# Tuning a nanobody against HisH

The target is HisH, a subunit of bacterial imidazole glycerol phosphate synthase.

Target sequence: MMIAIIDYNSGNVGSVKNAVERLGFECIVTANAKMILEAEKVIFPGQGRAGSSMEQMKATGLDKVIKSIKNPFLGICLGMQLLSDFSEEDSTKGLSVIEGSVERLDVDLKVPHIGWNKVSLRKIDPLMKGVQDGSFFYFAHSYYFKAKLQNEVAVTNYGRCFASVVHKDNFYGVQFHPEKSGSSGEQLLNNFLNL

Starting nanobody: QVQLQESGGGLVQAGGSLRLSCAASGQTSRILVVGWFRQAPGKEREFVALIIFKGGSTYYADSVQGRFTISRDNAETTVYLQMNSLKPEDTAVYYCAAVLTNDDNPNGLWSYWGQGTQVTVSS

Folding the sequences together gives this model.
């Protein structure tokens, strides 16, 4: 089984790659369409800012290749947010694969939201199998995904309630960093890799 | 290896139509995706359209959606770009590009390129 981790620029993909390999899966870090389309699972951590990331993808057609994927796809942090219709970050049109918009956290708490926080389950989903309601995951973000209710798998409260896990068709997204979230993060990644 | 040859470019008035062809030779049974790109003078090359051979799914840049259609023939060796309702801003050199199922290069989305065909849309 081959797992593709999409990487435009060297960033935090090393942590994701290490987490996948620790779970016993082979993976490749790539931007190549063949490797992405042939992969049995695809992970998109996202890198940099929403605007520049979408510009780079559109210039090569990678945004369209991603939209064509039929195998399970996991967007992490920025990678989740780019699945939306629109992001306030850089006023960016997203991939439009999961309905909703990304908005800046406007809360009376420290922004960015950095640290461990609870993830509250809203529905049964294969991604969250064996992950207990209220489990803690590591967050580091200034924007949040305002998702449609039918696509919300889990939510988190940080001065405002927002989708921390979304799922539509073959596309999954998580706002937190499962690769940095201990045993709960490992369980979630293992669930994704075994879909 | 695959070789790509574009044809069908030319001069056309705004509102007109052109049909570009991308003829593939060599290891054509290994083609996974074909895309069209364009590059206007002084600008960077930009994505136009792609077709995924398995299943036949097609995708377009926002700027051409509804005006351009990518397709391929029944022999599956030629990919077409039908360009309708052409505008002066569509003026560019158009390139086709391909990715094969045996592509070993992890670094580039598109591995094989044609030499391009000029499309000029006069106002």

Numbering runs sequentially along each chain, without an antibody scheme. All structures and binding effects here are computed, not measured.

The site centers on two helical stretches of the target, around Lys34 and Lys64, and their neighboring loops. The nanobody meets it with CDR3, parts of CDR1 and CDR2, and several framework residues. Each variant mutates the best nanobody so far, called the parent sequence, and is compared with it.

## 1. N105S/W110Y

In CDR3, the backbone of Asn105 hydrogen-bonds to target Asn32, and Trp110 bonds to the backbone of target Thr60. The model suggests that N105S/W110Y loosens binding, so the parent stays. No reliable pose emerges. Tyrosine may not reproduce the indole's bonding geometry, but either mutation could be responsible.

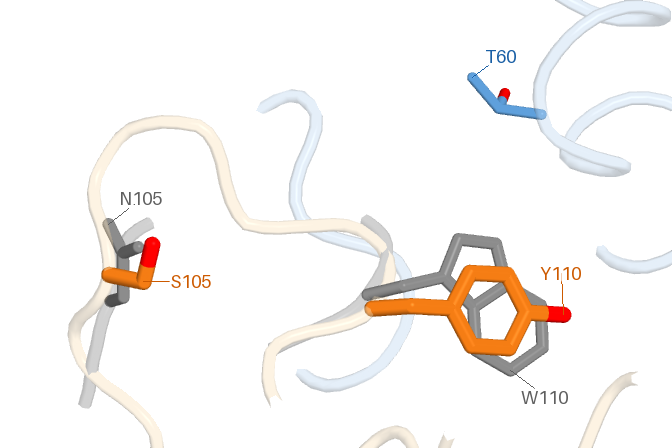
N105S/W110Y near target Thr60, with old side chains gray, new ones orange and target residues blue. These views use one predicted model apiece and draw its polar contacts as dashes; some don't hold up in repeat predictions, and the text doesn't count them.

## 2. F53W

Phe53, in CDR2, has no lasting target contact. The F53W variant looks like a better binder in the prediction and becomes the parent sequence. Tryptophan makes no steady contact either, so the contacts leave the gain unexplained.

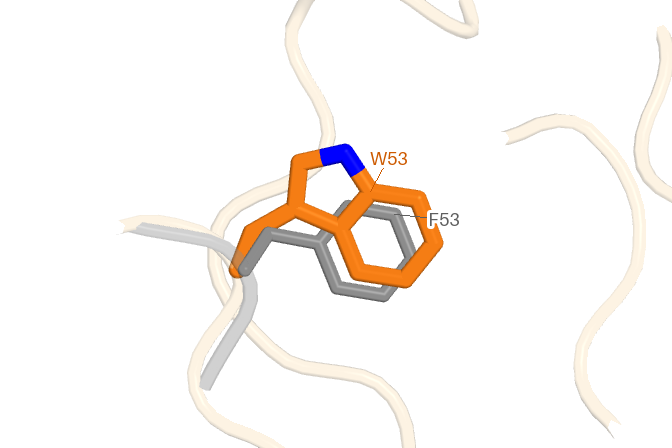
F53W, with no target residue near enough to draw.

## 3. V33Y

Val33, in CDR1, grazes target Leu37. Computed binding is much looser with V33Y, and the mutation is dropped. The complex becomes uncertain, perhaps because a large ring crowds a space suited to valine.

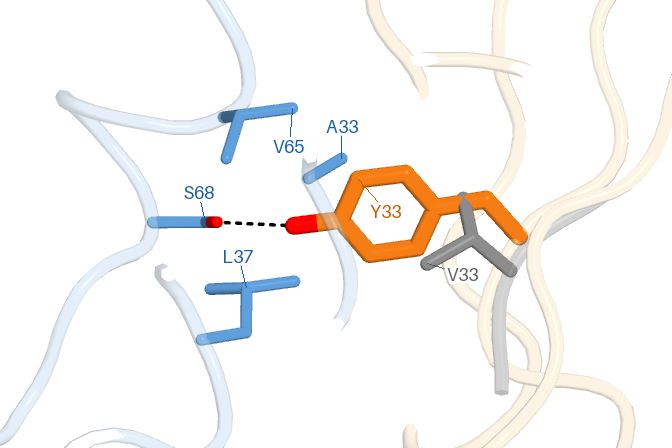
V33Y with target Ala33, Leu37, Val65 and Ser68.

## 4. D104K

Asp104, in CDR3, lightly touches target Met35. With D104K in place, predicted binding is far weaker, and the parent stands. The model cannot place the variant confidently. A positive charge may sit poorly near target Lys34.

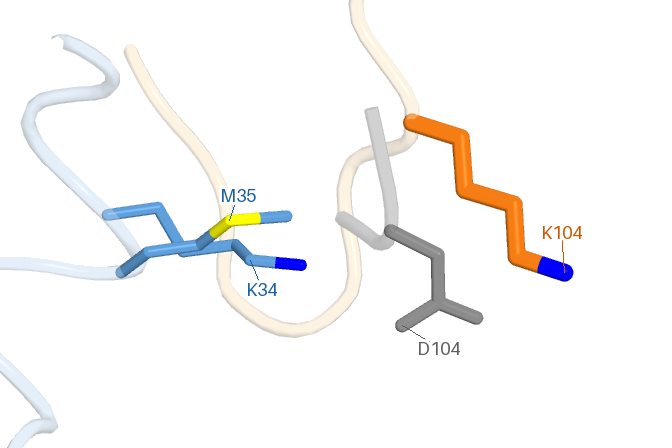
D104K beside target Lys34 and Met35.

## 5. S111Q

Ser111, in CDR3, brushes target Asn32. Think of S111Q as a large predicted downgrade, which is not kept. The pose is unresolved, and glutamine may be too long for this spot.

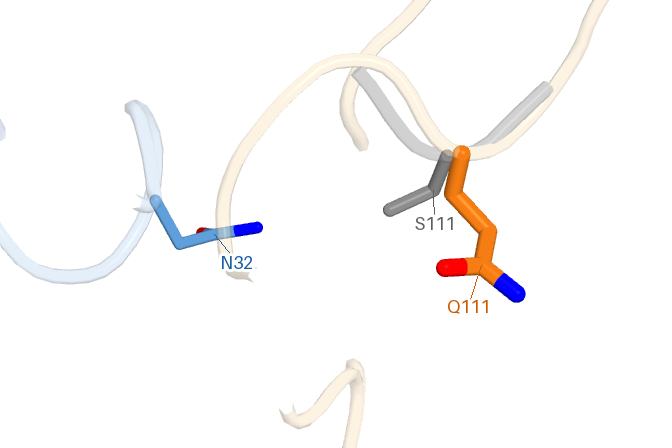
S111Q, overlaid on the parent's pose, near target Asn32.

## 6. D103R/L109R

In CDR3, Asp103 rests against target Lys34 and bonds to it through its own backbone. Leu109 nestles among target Asn32, Ala33, Thr60, Gly61, Leu62 and Val65. Should the binder carry D103R/L109R, its affinity is expected to fall sharply, so both are discarded. No dependable pose remains. Burying arginine in leucine's largely nonpolar pocket is plausibly costly, as is placing one beside a lysine, but the effects are not separated.

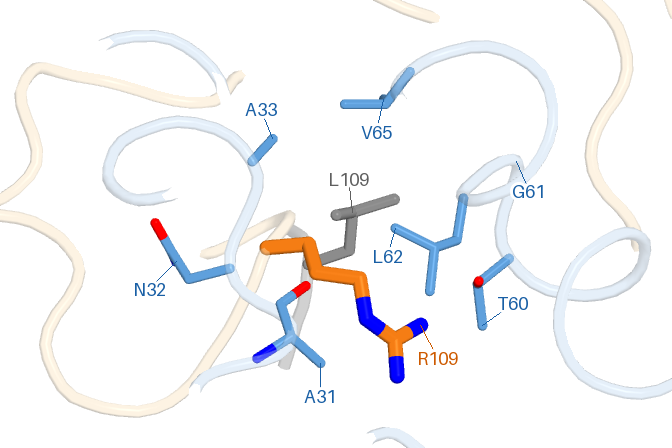
L109R, overlaid on the parent's pose, among target Ala31, Asn32, Ala33, Thr60, Gly61, Leu62 and Val65.

## 7. S111A

S111A removes the hydroxyl from the serine that skims target Asn32. The modeled complex suggests much looser binding, with no settled pose, and serine stays. Since both glutamine and alanine fare badly, the position probably needs a side chain that is both small and polar.

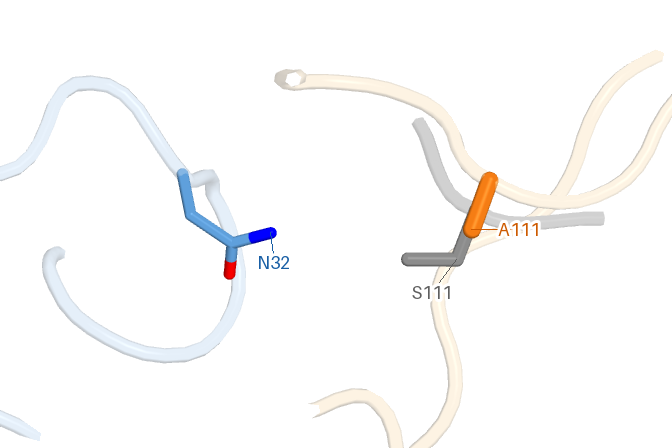
S111A next to target Asn32.

## 8. T101K

Thr101, in CDR3, makes slight contact with target Lys34 and Glu38. The T101K variant looks like a far worse binder in the model and is set aside. Its placement is unreliable. Lysine could in principle pair with the glutamate, but its length or repulsion from the target's lysine may outweigh that.

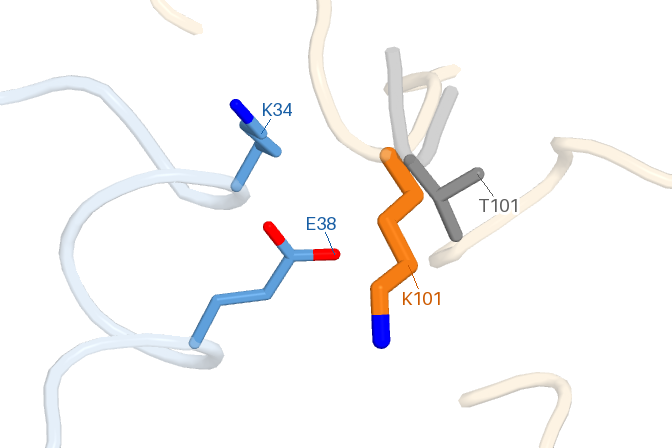
T101K, overlaid on the parent's pose, near target Lys34 and Glu38.

## 9. P106T/G108V

In CDR3, Pro106 lies against target Met35, and its backbone bonds to target Thr30. The backbone of Gly108 bonds to target Asn32. Binding is predicted to be tighter with P106T/G108V, which becomes the parent sequence.

Thr106 keeps proline's contacts, adds packing on target Ile28 and forms a backbone-to-backbone bond with target Ala31. Val108 retains the bond to target Asn32. Extra packing and a less flexible residue at 108 could both help.

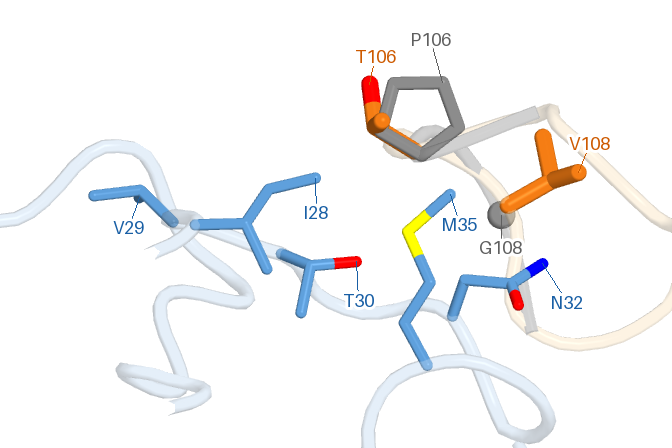
P106T/G108V with target Ile28, Val29, Thr30, Asn32 and Met35.

## 10. T106M/V108Y

T106M/V108Y enlarges both residues: the threonine against target Ile28 and Met35, and the valine bonded to target Asn32. With these in place, computed binding is far weaker, and the parent is retained. No convincing pose forms, possibly because added bulk pushes the loop's backbone away from its partners.

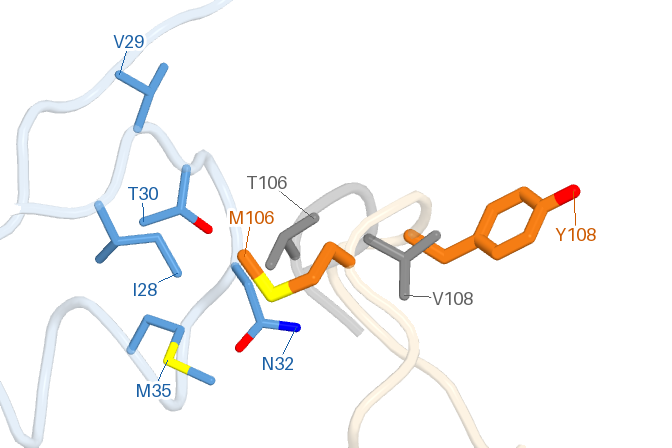
T106M/V108Y with target Ile28, Val29, Thr30, Asn32 and Met35.

## 11. Y59E/T101Y

Tyr59, in CDR2, lies against target Lys64 and Ser68, while Thr101 grazes target Lys34 and Glu38. Y59E/T101Y amounts to a major predicted downgrade and is rejected. The docking is uncertain. Glutamate might complement the lysines nearby, but it sacrifices a broad packing surface, and tyrosine may crowd position 101.

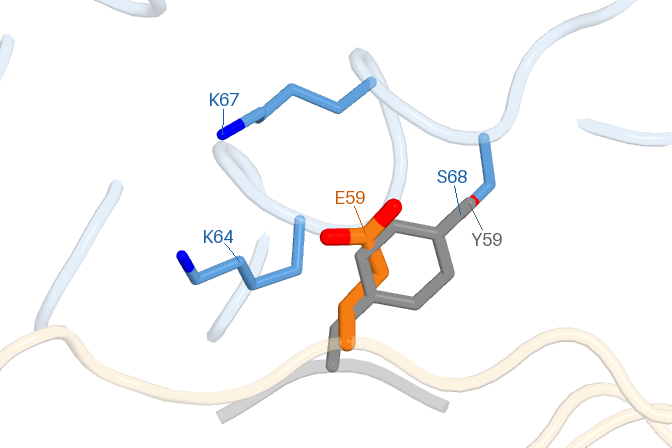
Y59E near target Lys64, Lys67 and Ser68.

## 12. T106S

T106S trims one methyl group from the threonine touching target Ile28 and Met35. With this mutation, affinity is expected to drop steeply, so threonine stays.

Serine keeps both backbone bonds and packs against target Thr30 and Met35, but loses target Ile28. The methyl's nonpolar contact therefore seems valuable, since the hydrogen bonds alone do not preserve the predicted binding.

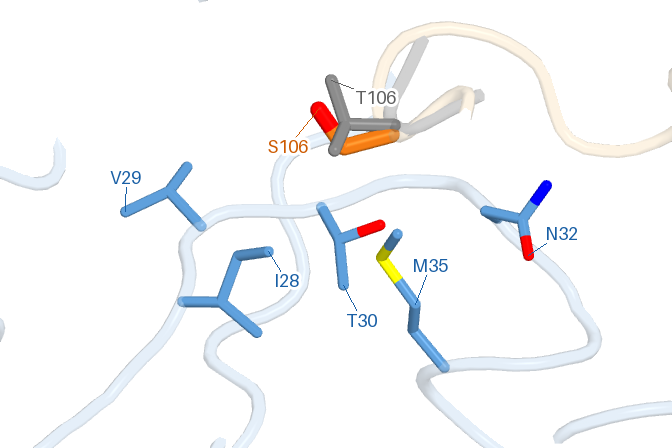
T106S with target Ile28, Val29, Thr30, Asn32 and Met35.

## 13. Y59F/V99I

Tyr59 leans on target Lys64 and Ser68, and Val99, in CDR3, on target Ala33 and Lys34. The model suggests that Y59F/V99I greatly loosens binding, and neither mutation is kept. Although both are conservative, no trustworthy pose results. The lost hydroxyl or isoleucine's extra carbon could be to blame.

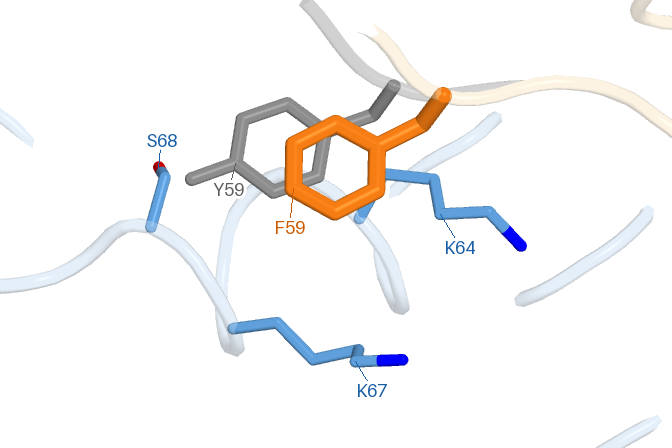
Y59F near target Lys64, Lys67 and Ser68.

## 14. V99I/T101A

V99I/T101A enlarges the valine against target Ala33 and Lys34 and shrinks the threonine near target Lys34 and Glu38. The variant looks like a much worse binder computationally, leaving the parent unchanged. Its pose is again uncertain. Two poor results with V99I hint at a tight space, though that mutation is never tested alone.

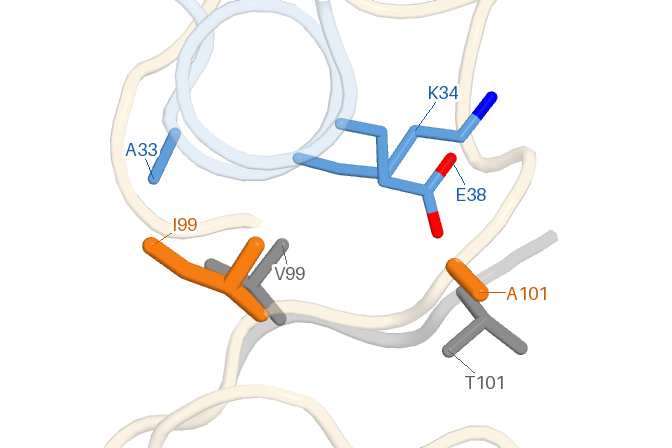
V99I/T101A, overlaid on the parent's pose, with target Ala33, Lys34 and Glu38.

## 15. S57D/D104T

Ser57, in CDR2, has no consistent target contact, and Asp104 just reaches target Met35. Predicted binding is tighter with S57D/D104T, and both enter the parent sequence.

Asp57 forms a salt bridge with target Lys70, while Thr104 still only grazes target Met35. The charge pair is a plausible cause, though it is not isolated. Position 104 evidently need not be acidic, so lysine's earlier penalty there may reflect its length or positive charge.

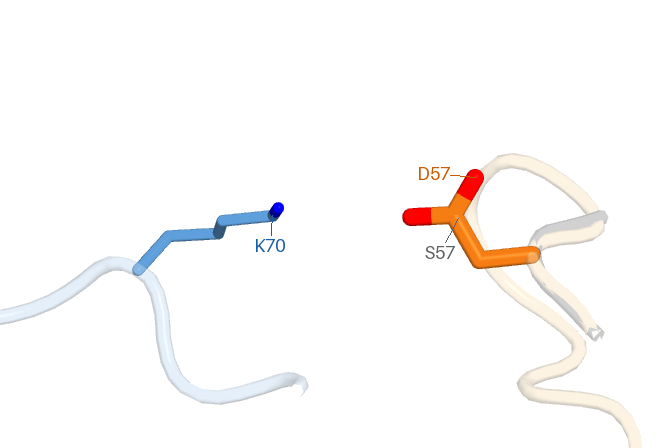
S57D with target Lys70.

## 16. N107K

Asn107, in CDR3, makes no stable target contact. With N107K in place, modeled binding is stronger, and this variant becomes the parent sequence.

Lysine only brushes target Ala31, but binder Asp103 and Ser111 both gain hydrogen bonds to target Asn32. The benefit may be indirect, through a better seating of the loop.

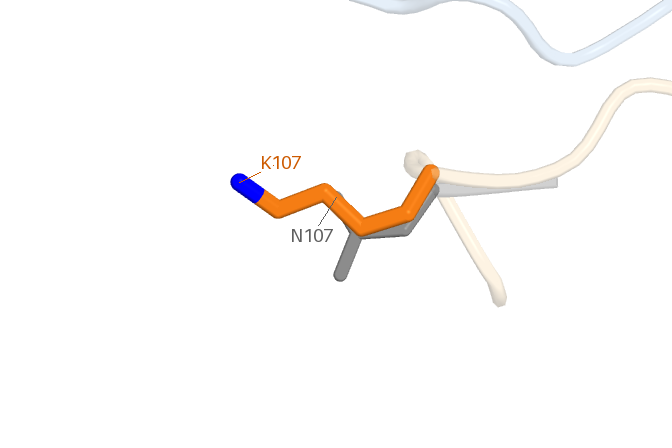
N107K, with no target residue close enough to show.

## 17. L32A

Leu32, in CDR1, packs against target Lys34 and Glu38. L32A is a large predicted downgrade, so leucine stays.

Alanine touches only target Lys34, and other contacts shift. Binder Ile52 moves from target Ser68 to Leu37, while binder Leu50 and Val99 lose target Lys64 and Ala33, respectively. A new salt bridge (binder Asp62 to target Lys64) and backbone bond (binder Thr101 to target Lys34) do not compensate. Leucine's bulk probably helps hold the binder's orientation.

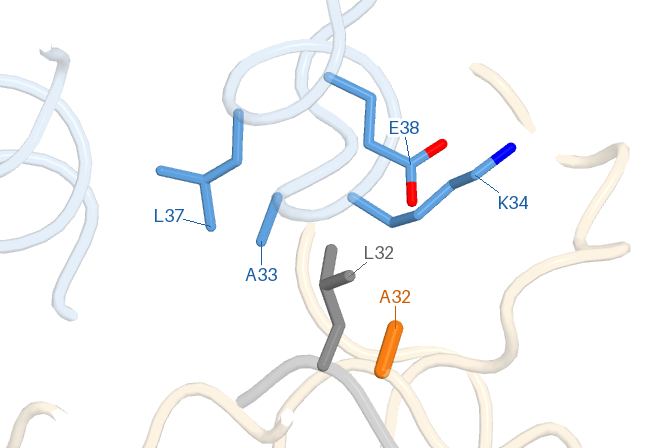
L32A with target Ala33, Lys34, Leu37 and Glu38.

## 18. T101K/T104W

Thr101 lightly touches target Lys34 and Glu38, and Thr104 target Met35. Should the binder carry T101K/T104W, its affinity is expected to fall greatly, so the parent remains. The model finds no secure pose. T101K fared badly alone, which leaves tryptophan's own effect unknown.

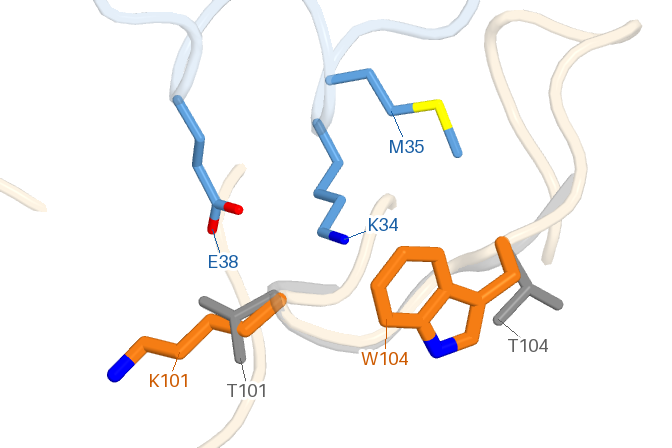
T101K/T104W near target Lys34, Met35 and Glu38.

## The resulting design

The best design is variant 16, carrying F53W/S57D/D104T/P106T/N107K/G108V. It is predicted to bind far better than the starting nanobody, with moderate confidence in the modeled interface.

Final sequence: QVQLQESGGGLVQAGGSLRLSCAASGQTSRILVVGWFRQAPGKEREFVALIIWKGGDTYYADSVQGRFTISRDNAETTVYLQMNSLKPEDTAVYYCAAVLTNDTNTKVLWSYWGQGTQVTVSS

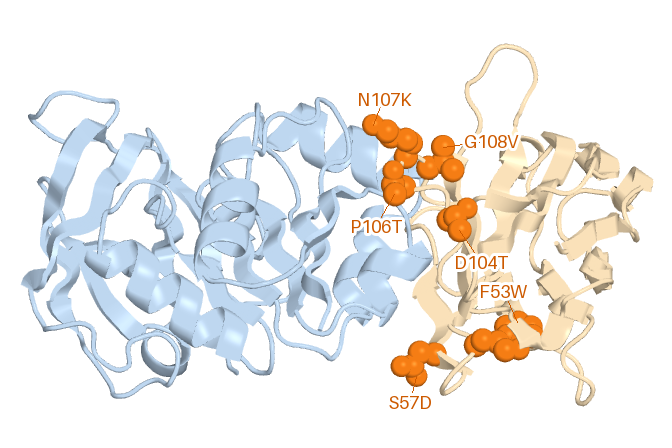
The final complex, with the target pale blue, the binder pale orange and mutated side chains as orange spheres.

## What the target wants

The predictions favor a closely fitted CDR3. Binder Leu109 fills the largely nonpolar pocket, Trp110 bonds to the backbone of target Thr60, and Thr106 supplies a compact, branched side chain against target Ile28 and Met35. Target Asn32 is the polar hub, bonding to binder Asp103, Ser111 and the backbones of Asn105 and Val108.

Around this core, the models favor nonpolar packing from binder Leu32 and Val99 on target Lys34, and aromatic packing from binder Phe37, Phe47 and Tyr59 across target Thr60 to Ser68. Acidic residues suit the rim: binder Asp62 pairs with target Lys93, while Asp57 reaches target Lys70 when introduced, although that bridge is not a steady feature of the final model. Binder Trp53 and Lys107 appear to help indirectly.

The predictions disfavor shrinking binder Leu32 or Thr106, replacing Ser111, adding a large ring at 33, and placing lysine at 101 or 104. Even a position that hardly touches the target can have strict side-chain requirements.